# Changing a nanobody against transketolase, one residue at a time

Target, transketolase: MALEDLAMFRSVPMSTVFYPSDGVSTEKAVELAANTKGICFIRTSRPENAIIYSNKEDFQIGQAKVVLKSQDDQVTVIGAGVTLHEVAAAFLMKKEKINIRVLDPFTIKPLDRKLILDSARATKGRILTVEDHYYEGGIGEAVSSAVVGEPSVTVTRLAISQVPRSGKPAELLKMFGIDKDAIVQAVKGLVSKA

Starting nanobody, numbered sequentially rather than by an antibody scheme: EVQLVESGGGVVQPGGSLRLSCAASGFTFSRYAMYWYRQAAGIERELIASIMGDRYTHYVDSVKGRFTISRDNSENTMYLQMNSLRAEDTGLYYCAKSLTEEMIIGPGAELFVYWGQGTLVTVSS

A model of the two together, with the target as the first chain:
Amino acid sequence: MALEDLAMFRSVPMSTVFYPSDGVSTEKAVELAANTKGICFIRTSRPENAIIYSNKEDFQIGQAKVVLKSQDDQVTVIGAGVTLHEVAAAFLMKKEKINIRVLDPFTIKPLDRKLILDSARATKGRILTVEDHYYEGGIGEAVSSAVVGEPSVTVTRLAISQVPRSGKPAELLKMFGIDKDAIVQAVKGLVSKA
Amino acid sequence: EVQLVESGGGVVQPGGSLRLSCAASGFTFSRYAMYWYRQAAGIERELIASIMGDRYTHYVDSVKGRFTISRDNSENTMYLQMNSLRAEDTGLYYCAKSLTEEMIIGPGAELFVYWGQGTLVTVSS
């Protein structure tokens, strides 16, 4: 049902759009939204999602989180909610010798444009976005718009292009091409295009 | 058809307590954020408490520590426990439901909720 919601809420004038990825960031998003003058939308996360962040972690509107970083990252991967967990699972199970940088946007609007651009430049201009949202109006479009003036930056997108149906979460993620395996294959493809 | 029916309002002395209920029907209750708004005479409705899922709650400062929002998903009912009531708590209390499964708060959020009929709370000596 909510596969078009980010597009809808991003279009509301002066809105703040949160997509927290765990229970800690959800509590922080609710607190921030209550103290913000404009209308806020908080996209729900599944209650069974693992906790990523310490309770002491600081969150601010428009500030993304660096979940993973090394010195020679080859790709910047941006995921949120369930897809952030898929990116994390892919890296924790890493048998590949490909270093990646992982960002969690936290807010889709406003987007952390500076960190996204800095990260892209540090990773050969390669951005991969992964989202449990339709291609239209989602995270990948927000990121693409933020970097459109940078000719050395390319955005590759994994999102949903099918009408959803019932199924187990892992089976649906695989069917939509946004699971950990699809993310690894997309990263490999980007690195091999050198 | 979505229905939100508030009950439990009444007349109470300052320092007293009331428990409001909101019986919900016509939707999958557990999937939606729920809210309590209140309206004093001549003033616009204001959000006072919200709940997403069974544990993500928020309160405006004027009721924090005194009011507790809760829900029972098996009974399709939301509650507001109001303690240490003050005269400024007098007003019409509305149950509200998000139109979508996202939590929506802030100015203009009232355009994205479905409203109950309200229950009157009067705090007077």

All the structures and binding effects described here were computed, not measured.

## Design 1: I104T

Ile104, in the nanobody's CDR3 loop, rested against target Ile39 and Phe41 and was changed to threonine. According to the prediction, this variant bound far worse than the starting nanobody, which remained the template, the best design so far and the base for the next change.

The variant could not be placed reliably on the target. Threonine branches like isoleucine but is smaller and polar, probably a poor match for this greasy patch.

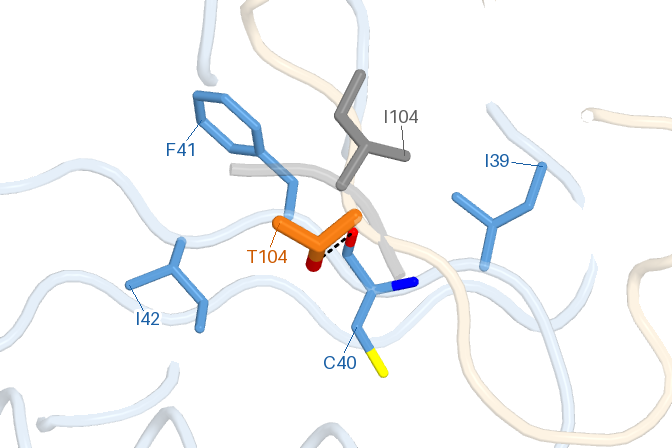
I104T near target Ile39, Cys40, Phe41 and Ile42, with the old side chain gray, the new one orange and target residues blue. Only one of the repeated predictions is pictured each time, with dashes for its possible hydrogen bonds; only those that persist from model to model count as bonds in the text.

## Design 2: A109M

Ala109, further along CDR3, only grazed target Ile39. Its methionine variant was compared with the template, and predicted binding was judged far worse.

No convincing complex emerged, and alanine stayed. The loop may have had little room here for a long side chain.

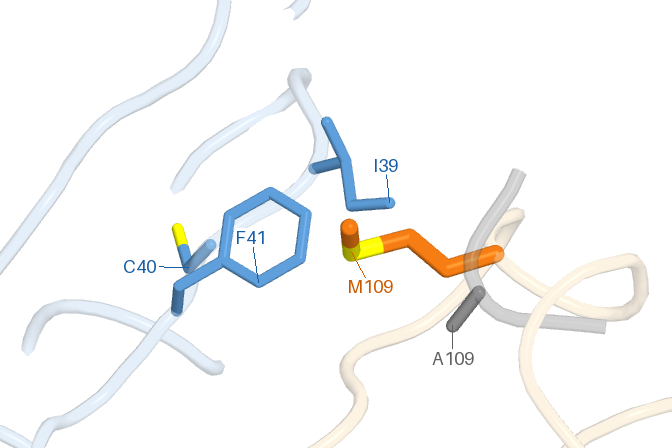
A109M laid onto the template's pose, beside target Ile39, Cys40 and Phe41.

## Design 3: I104L

Leucine replaced the nanobody's Ile104, which lay against target Ile39 and Phe41. The computed result was much weaker binding, and the change was dropped.

The binding arrangement became uncertain. Leucine has the same size and greasy character as isoleucine but branches further from the backbone, which suggests that shape mattered here too.

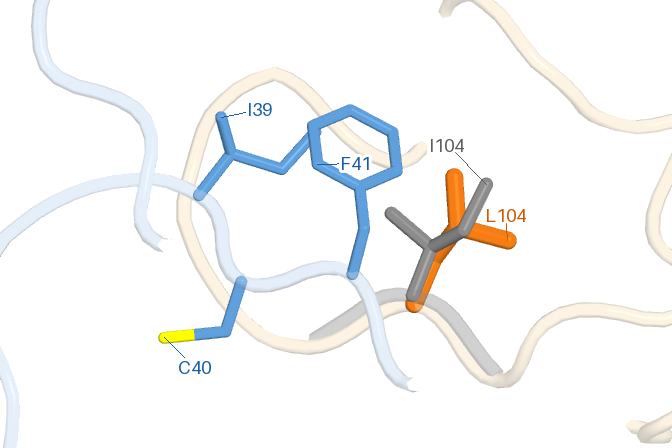
I104L with target Ile39, Cys40 and Phe41.

## Design 4: L111R

Leu111 in CDR3, which had no consistent contact with the target, became arginine. The prediction had this variant binding better than the template, so L111R was carried forward.

Arginine found no steady partner on the target either, so the contacts did not explain the gain.

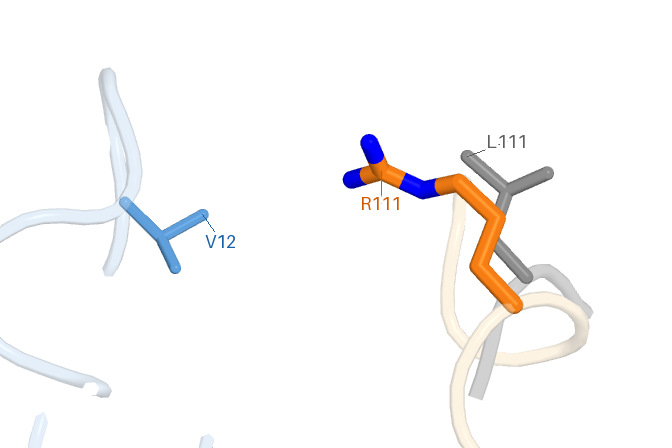
L111R with target Val12.

## Design 5: I104M

On the new template, methionine took the place of Ile104 over target Ile39 and Phe41. Set against the template, its modelled binding was judged worse, and isoleucine stayed.

Met104 kept target Phe41 but traded Ile39 for Phe9. Nearby, nanobody Ile105 gained contact with target Ala33, and nanobody Ala109 with target Ile39. Taken with threonine and leucine, this suggested a need for a side chain both hydrophobic and branched close to the backbone.

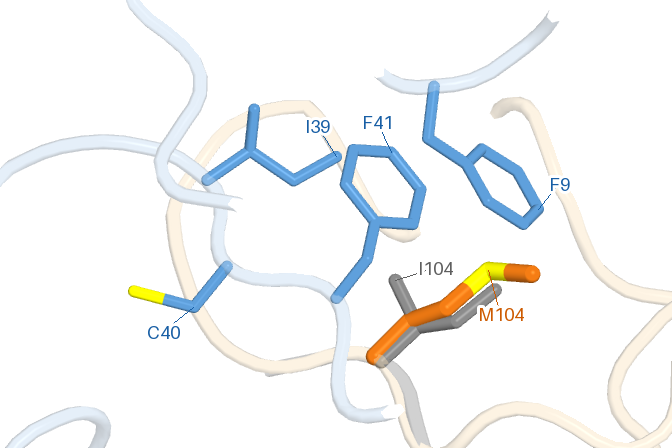
I104M among target Phe9, Ile39, Cys40 and Phe41.

## Design 6: M103L

Met103 in CDR3 touched target Val30 and Ile42 and shared a backbone hydrogen bond with Ile42. With leucine there, computed binding was essentially unaltered, and the template kept methionine.

Leu103 lost Val30 but preserved both the packing and the bond with Ile42, while nanobody Ile105 picked up target Ala33. The backbone pairing probably counted for more than the exact hydrophobic side chain.

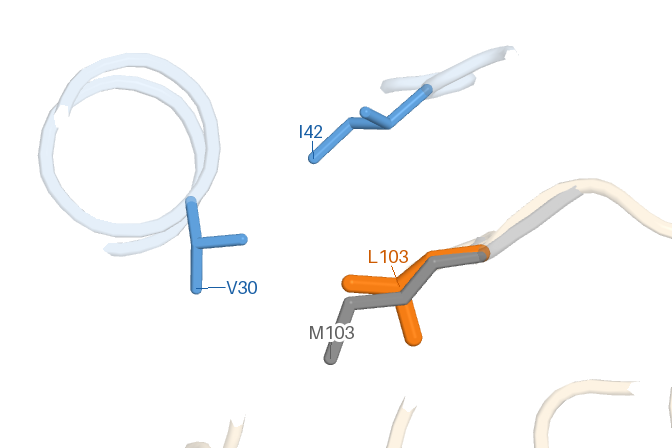
M103L with target Val30 and Ile42.

## Design 7: G106R

Gly106 in CDR3, which brushed target Gly38 and Ile39, was changed to arginine. According to the prediction, the variant bound far worse than the template, and it was set aside.

It had no dependable position on the target. Glycine fits tight spaces and allows unusual backbone angles, and arginine may have sacrificed either advantage.

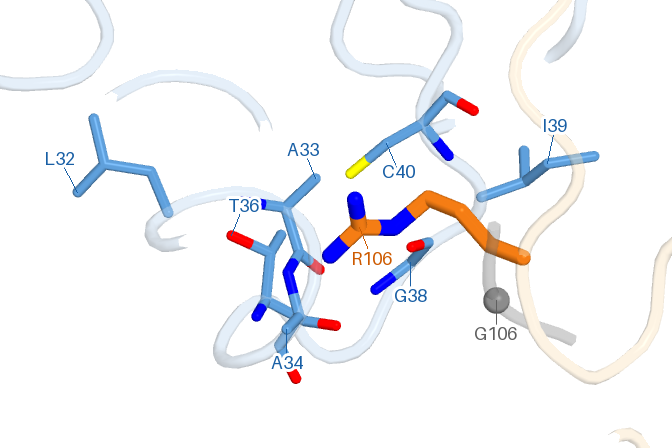
G106R overlaid on the template's pose, near target residues including Ala33, Gly38 and Ile39.

## Design 8: G108E

Another CDR3 glycine, Gly108, lightly touched target Ile39 and became glutamate. In the comparison with the template, its predicted binding came out worse, so glycine stayed.

Glu108 still only skimmed Ile39, although nanobody Ile105 gained contact with target Ala33. The change probably restricted the loop while adding a charge with no partner.

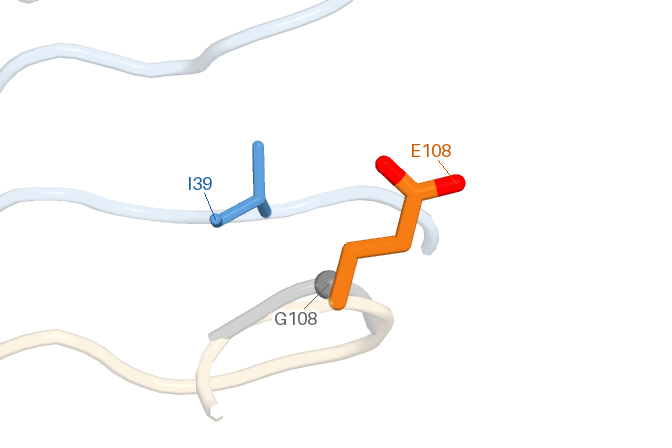
G108E beside target Ile39.

## Design 9: G108W

The same nanobody glycine, at the fringe of target Ile39, was changed to tryptophan. The calculation gave much weaker binding, and the template stood.

No trustworthy pose was found. With both a charged and an aromatic replacement faring poorly, the position seemed to depend on glycine's small size or flexibility.

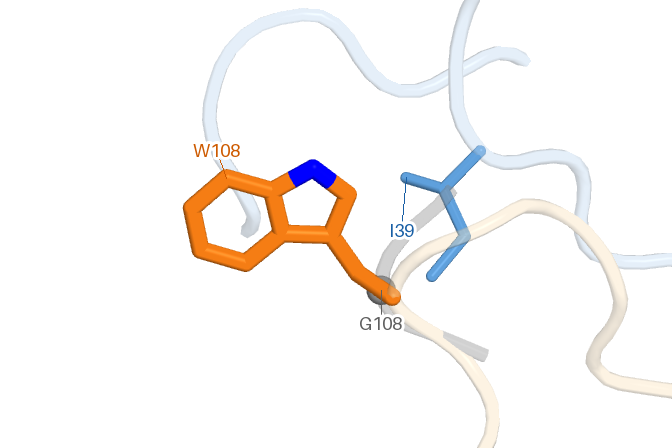
G108W laid onto the template's pose, with target Ile39.

## Design 10: A109Y

Tyrosine replaced nanobody Ala109, which had only slight contact with target Ile39. The variant was predicted to bind far worse than the template and was not kept.

As with methionine, the model could not settle on a complex. Bulk, which the two replacements shared, was the likely problem.

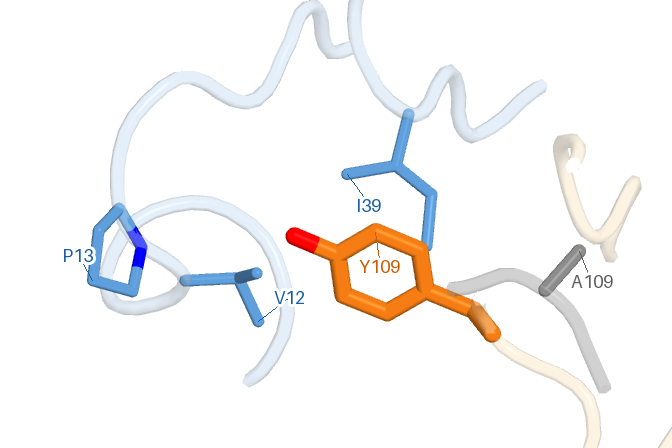
A109Y overlaid on the template's pose, with target Val12, Pro13 and Ile39.

## Design 11: Y56M

Over in CDR2, Tyr56 lay against Thr26 and Glu27 on a target helix. Its methionine variant was weighed against the template, and modelled binding was judged worse. Tyrosine stayed.

Met56 kept both neighbors and added target Gly23. Contacts shifted elsewhere too: among them, nanobody His58 gained target Val30, and nanobody Glu102 exchanged target Phe9 and Ile42 for Phe41. A flexible chain may have covered the helix less snugly than a flat ring.

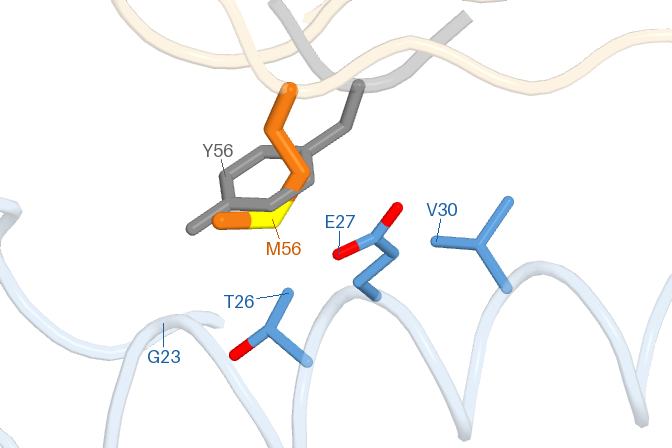
Y56M against target Gly23, Thr26, Glu27 and Val30.

## Design 12: Y56R

Nanobody Tyr56, on target Thr26 and Glu27, was next changed to arginine. Weaker binding was computed, leaving the template as it was.

Arg56 formed no salt bridge with Glu27. It gave up the helix contacts and hydrogen-bonded to the backbone of target Ser45, while nanobody His58 moved from target Ala34 to Val30. Both replacements pointed toward a preference for an aromatic ring here.

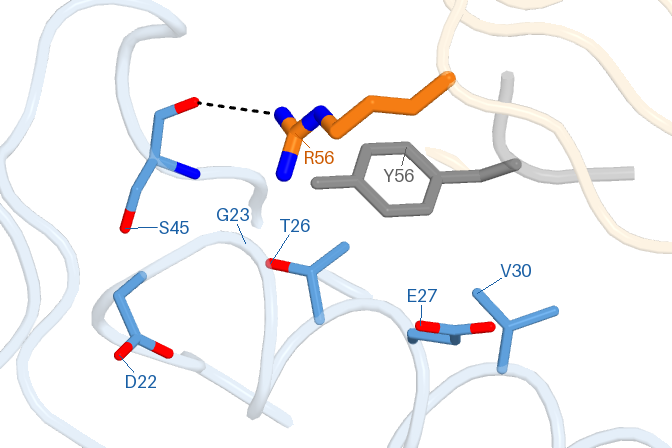
Y56R with target residues including Thr26, Glu27 and Ser45.

## Design 13: E101L

Glu101 in CDR3, in glancing contact with target Met1 and Thr44, became leucine. According to the prediction, this variant bound about as well as the template, and it was not adopted.

Leu101 merely brushed target Met1 and Ala2. Nanobody Phe112 gained target Phe9, while nanobody Met103 lost target Val30. The glutamate's charge had apparently been contributing little in this template.

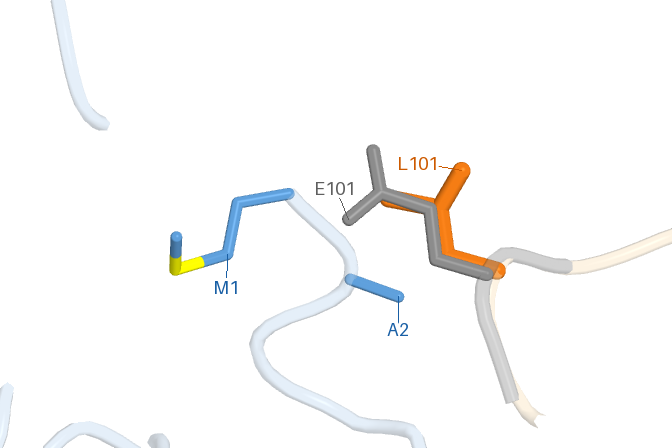
E101L near target Met1 and Ala2.

## Design 14: A109G

Nanobody Ala109, at the edge of target Ile39, lost its methyl group to become glycine. Compared with the template, its predicted binding was judged better, and A109G joined L111R.

Gly109 still only grazed Ile39, but the interface shifted elsewhere. Nanobody Glu101 gained a backbone-to-backbone hydrogen bond with target Thr44, and nanobody Thr100 and Tyr56 reached target Ala2 and Val30, respectively. Nanobody Glu102 lost contact with target Ile42 and with the similarly charged Asp5. A smaller, more flexible residue may have let the loop reseat itself, consistent with the poor showing of methionine and tyrosine.

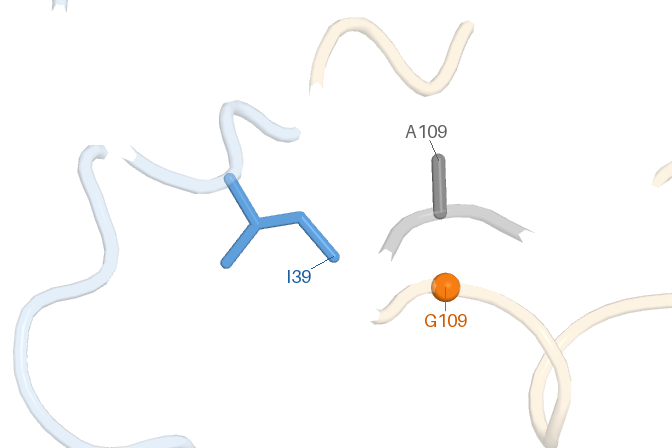
A109G beside target Ile39.

## Design 15: T100S

Thr100 in CDR3, now resting on target Ala2, was changed to serine. Computed binding was much weaker, so threonine stayed.

No reliable pose remained to explain so large an effect. The missing methyl group may have supported the contact with Ala2 or helped hold the loop's shape.

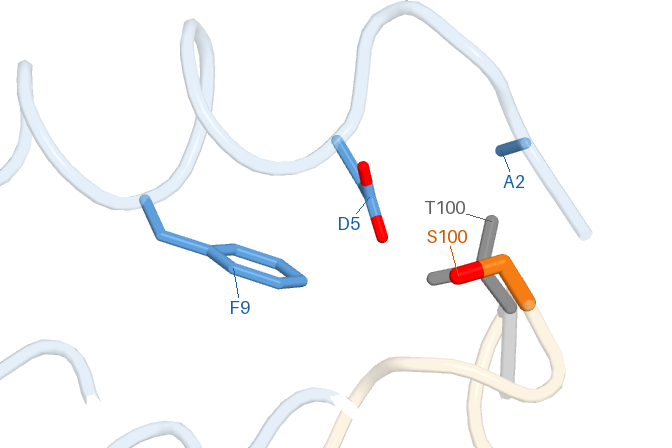
T100S laid onto the template's pose, with target Ala2, Asp5 and Phe9.

## Design 16: I105M

Ile105 in CDR3 nestled against target Val30 and Ala33, its backbone hydrogen-bonded to that of target Cys40. The methionine variant was predicted to bind worse than the template and was dropped.

Met105 kept these contacts and added target Ala34. However, nanobody Glu102 returned to the like-charged target Asp5, and nanobody Thr100 and Glu101 lost their hold on target Ala2 and Thr44. The longer side chain seemed to undo much of the shift that came with A109G.

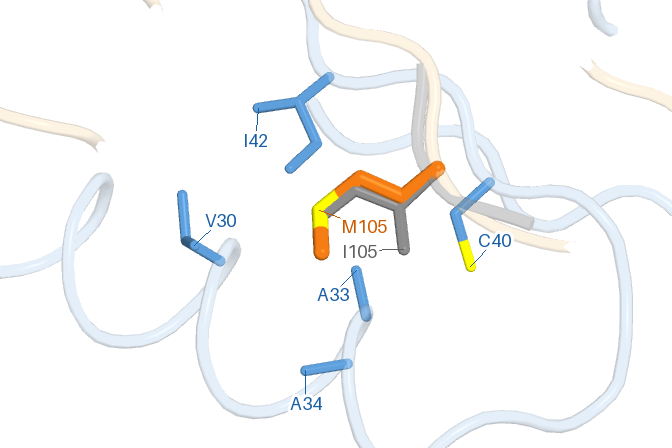
I105M among target Val30, Ala33, Ala34, Cys40 and Ile42.

## Design 17: R31E

Arg31 in CDR1 sat against target Arg46, positive beside positive, and was changed to glutamate. Against the template, its modelled binding was judged about equivalent, and arginine stayed.

Glu31 made no lasting target contact. Elsewhere, nanobody Arg55 gained a salt bridge with target Glu27 and nanobody Pro107 met target Gly38, but nanobody Glu101 lost its backbone pairing with target Thr44. The gains and losses may have cancelled.

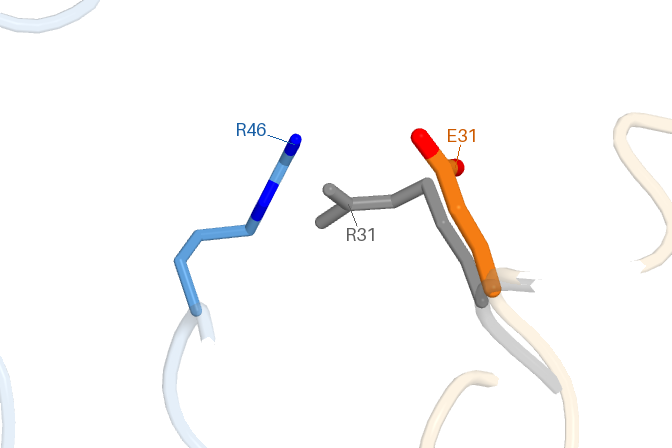
R31E with target Arg46.

## Design 18: E101D

Nanobody Glu101, hydrogen-bonded through its backbone to target Thr44, was shortened to aspartate. The calculation gave tighter binding, and the change was kept.

Asp101 retained a backbone hydrogen bond to Thr44, though not the backbone-to-backbone pairing, and formed a salt bridge with target Arg46. The shorter side chain probably placed its charge more usefully. That would also fit the earlier leucine result, in which removing glutamate's unpaired charge made little difference.

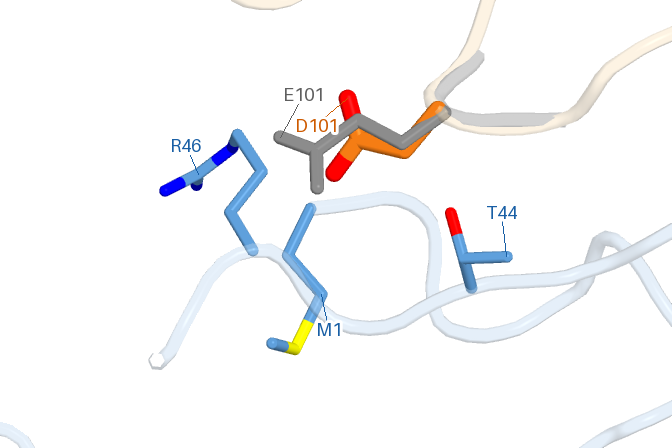
E101D with target Met1, Thr44 and Arg46.

## The combined changes: L111R, A109G and E101D

Design 18 was the best overall. It was predicted to bind far better than the starting nanobody, with moderate confidence in the modelled interface.

Its sequence: EVQLVESGGGVVQPGGSLRLSCAASGFTFSRYAMYWYRQAAGIERELIASIMGDRYTHYVDSVKGRFTISRDNSENTMYLQMNSLRAEDTGLYYCAKSLTDEMIIGPGGERFVYWGQGTLVTVSS

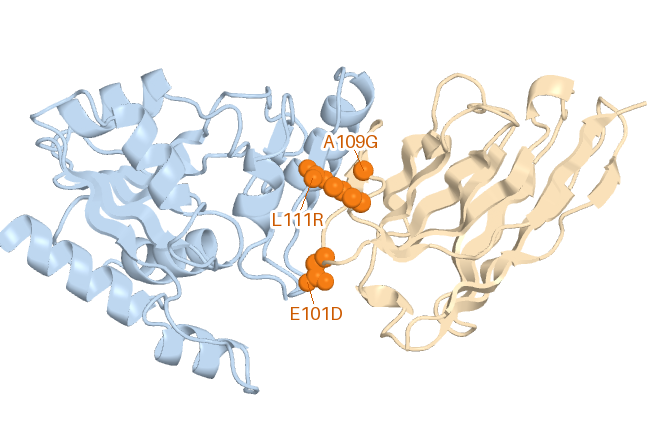
The whole final complex, with the target pale blue, the nanobody pale orange and the side chains changed by E101D, A109G and L111R as orange spheres.

## What this target wants from a binder

The predictions favored a CDR3 that ran along the target's strand, with the backbones of nanobody residues 103 and 105 bonded to target Ile42 and Cys40. Position 103 accepted methionine or leucine. Isoleucine was preferred at 104, over target Ile39 and Phe41, and at 105, against target Val30 and Ala33.

Around that core, they favored threonine at 100 against target Ala2, aspartate at 101 paired with target Arg46, and tyrosine at 56 on the target helix. Glycine did best among the residues tried at 106, 108 and 109, and arginine beat leucine at 111 without a steady target contact.

The changes to avoid, by these predictions, were adding bulk at the glycine positions, reshaping either isoleucine, trimming Thr100 and swapping Tyr56 for a flexible chain. Several of the largest predicted losses came at residues that hardly met the target, so a light contact did not mean a position was free to change.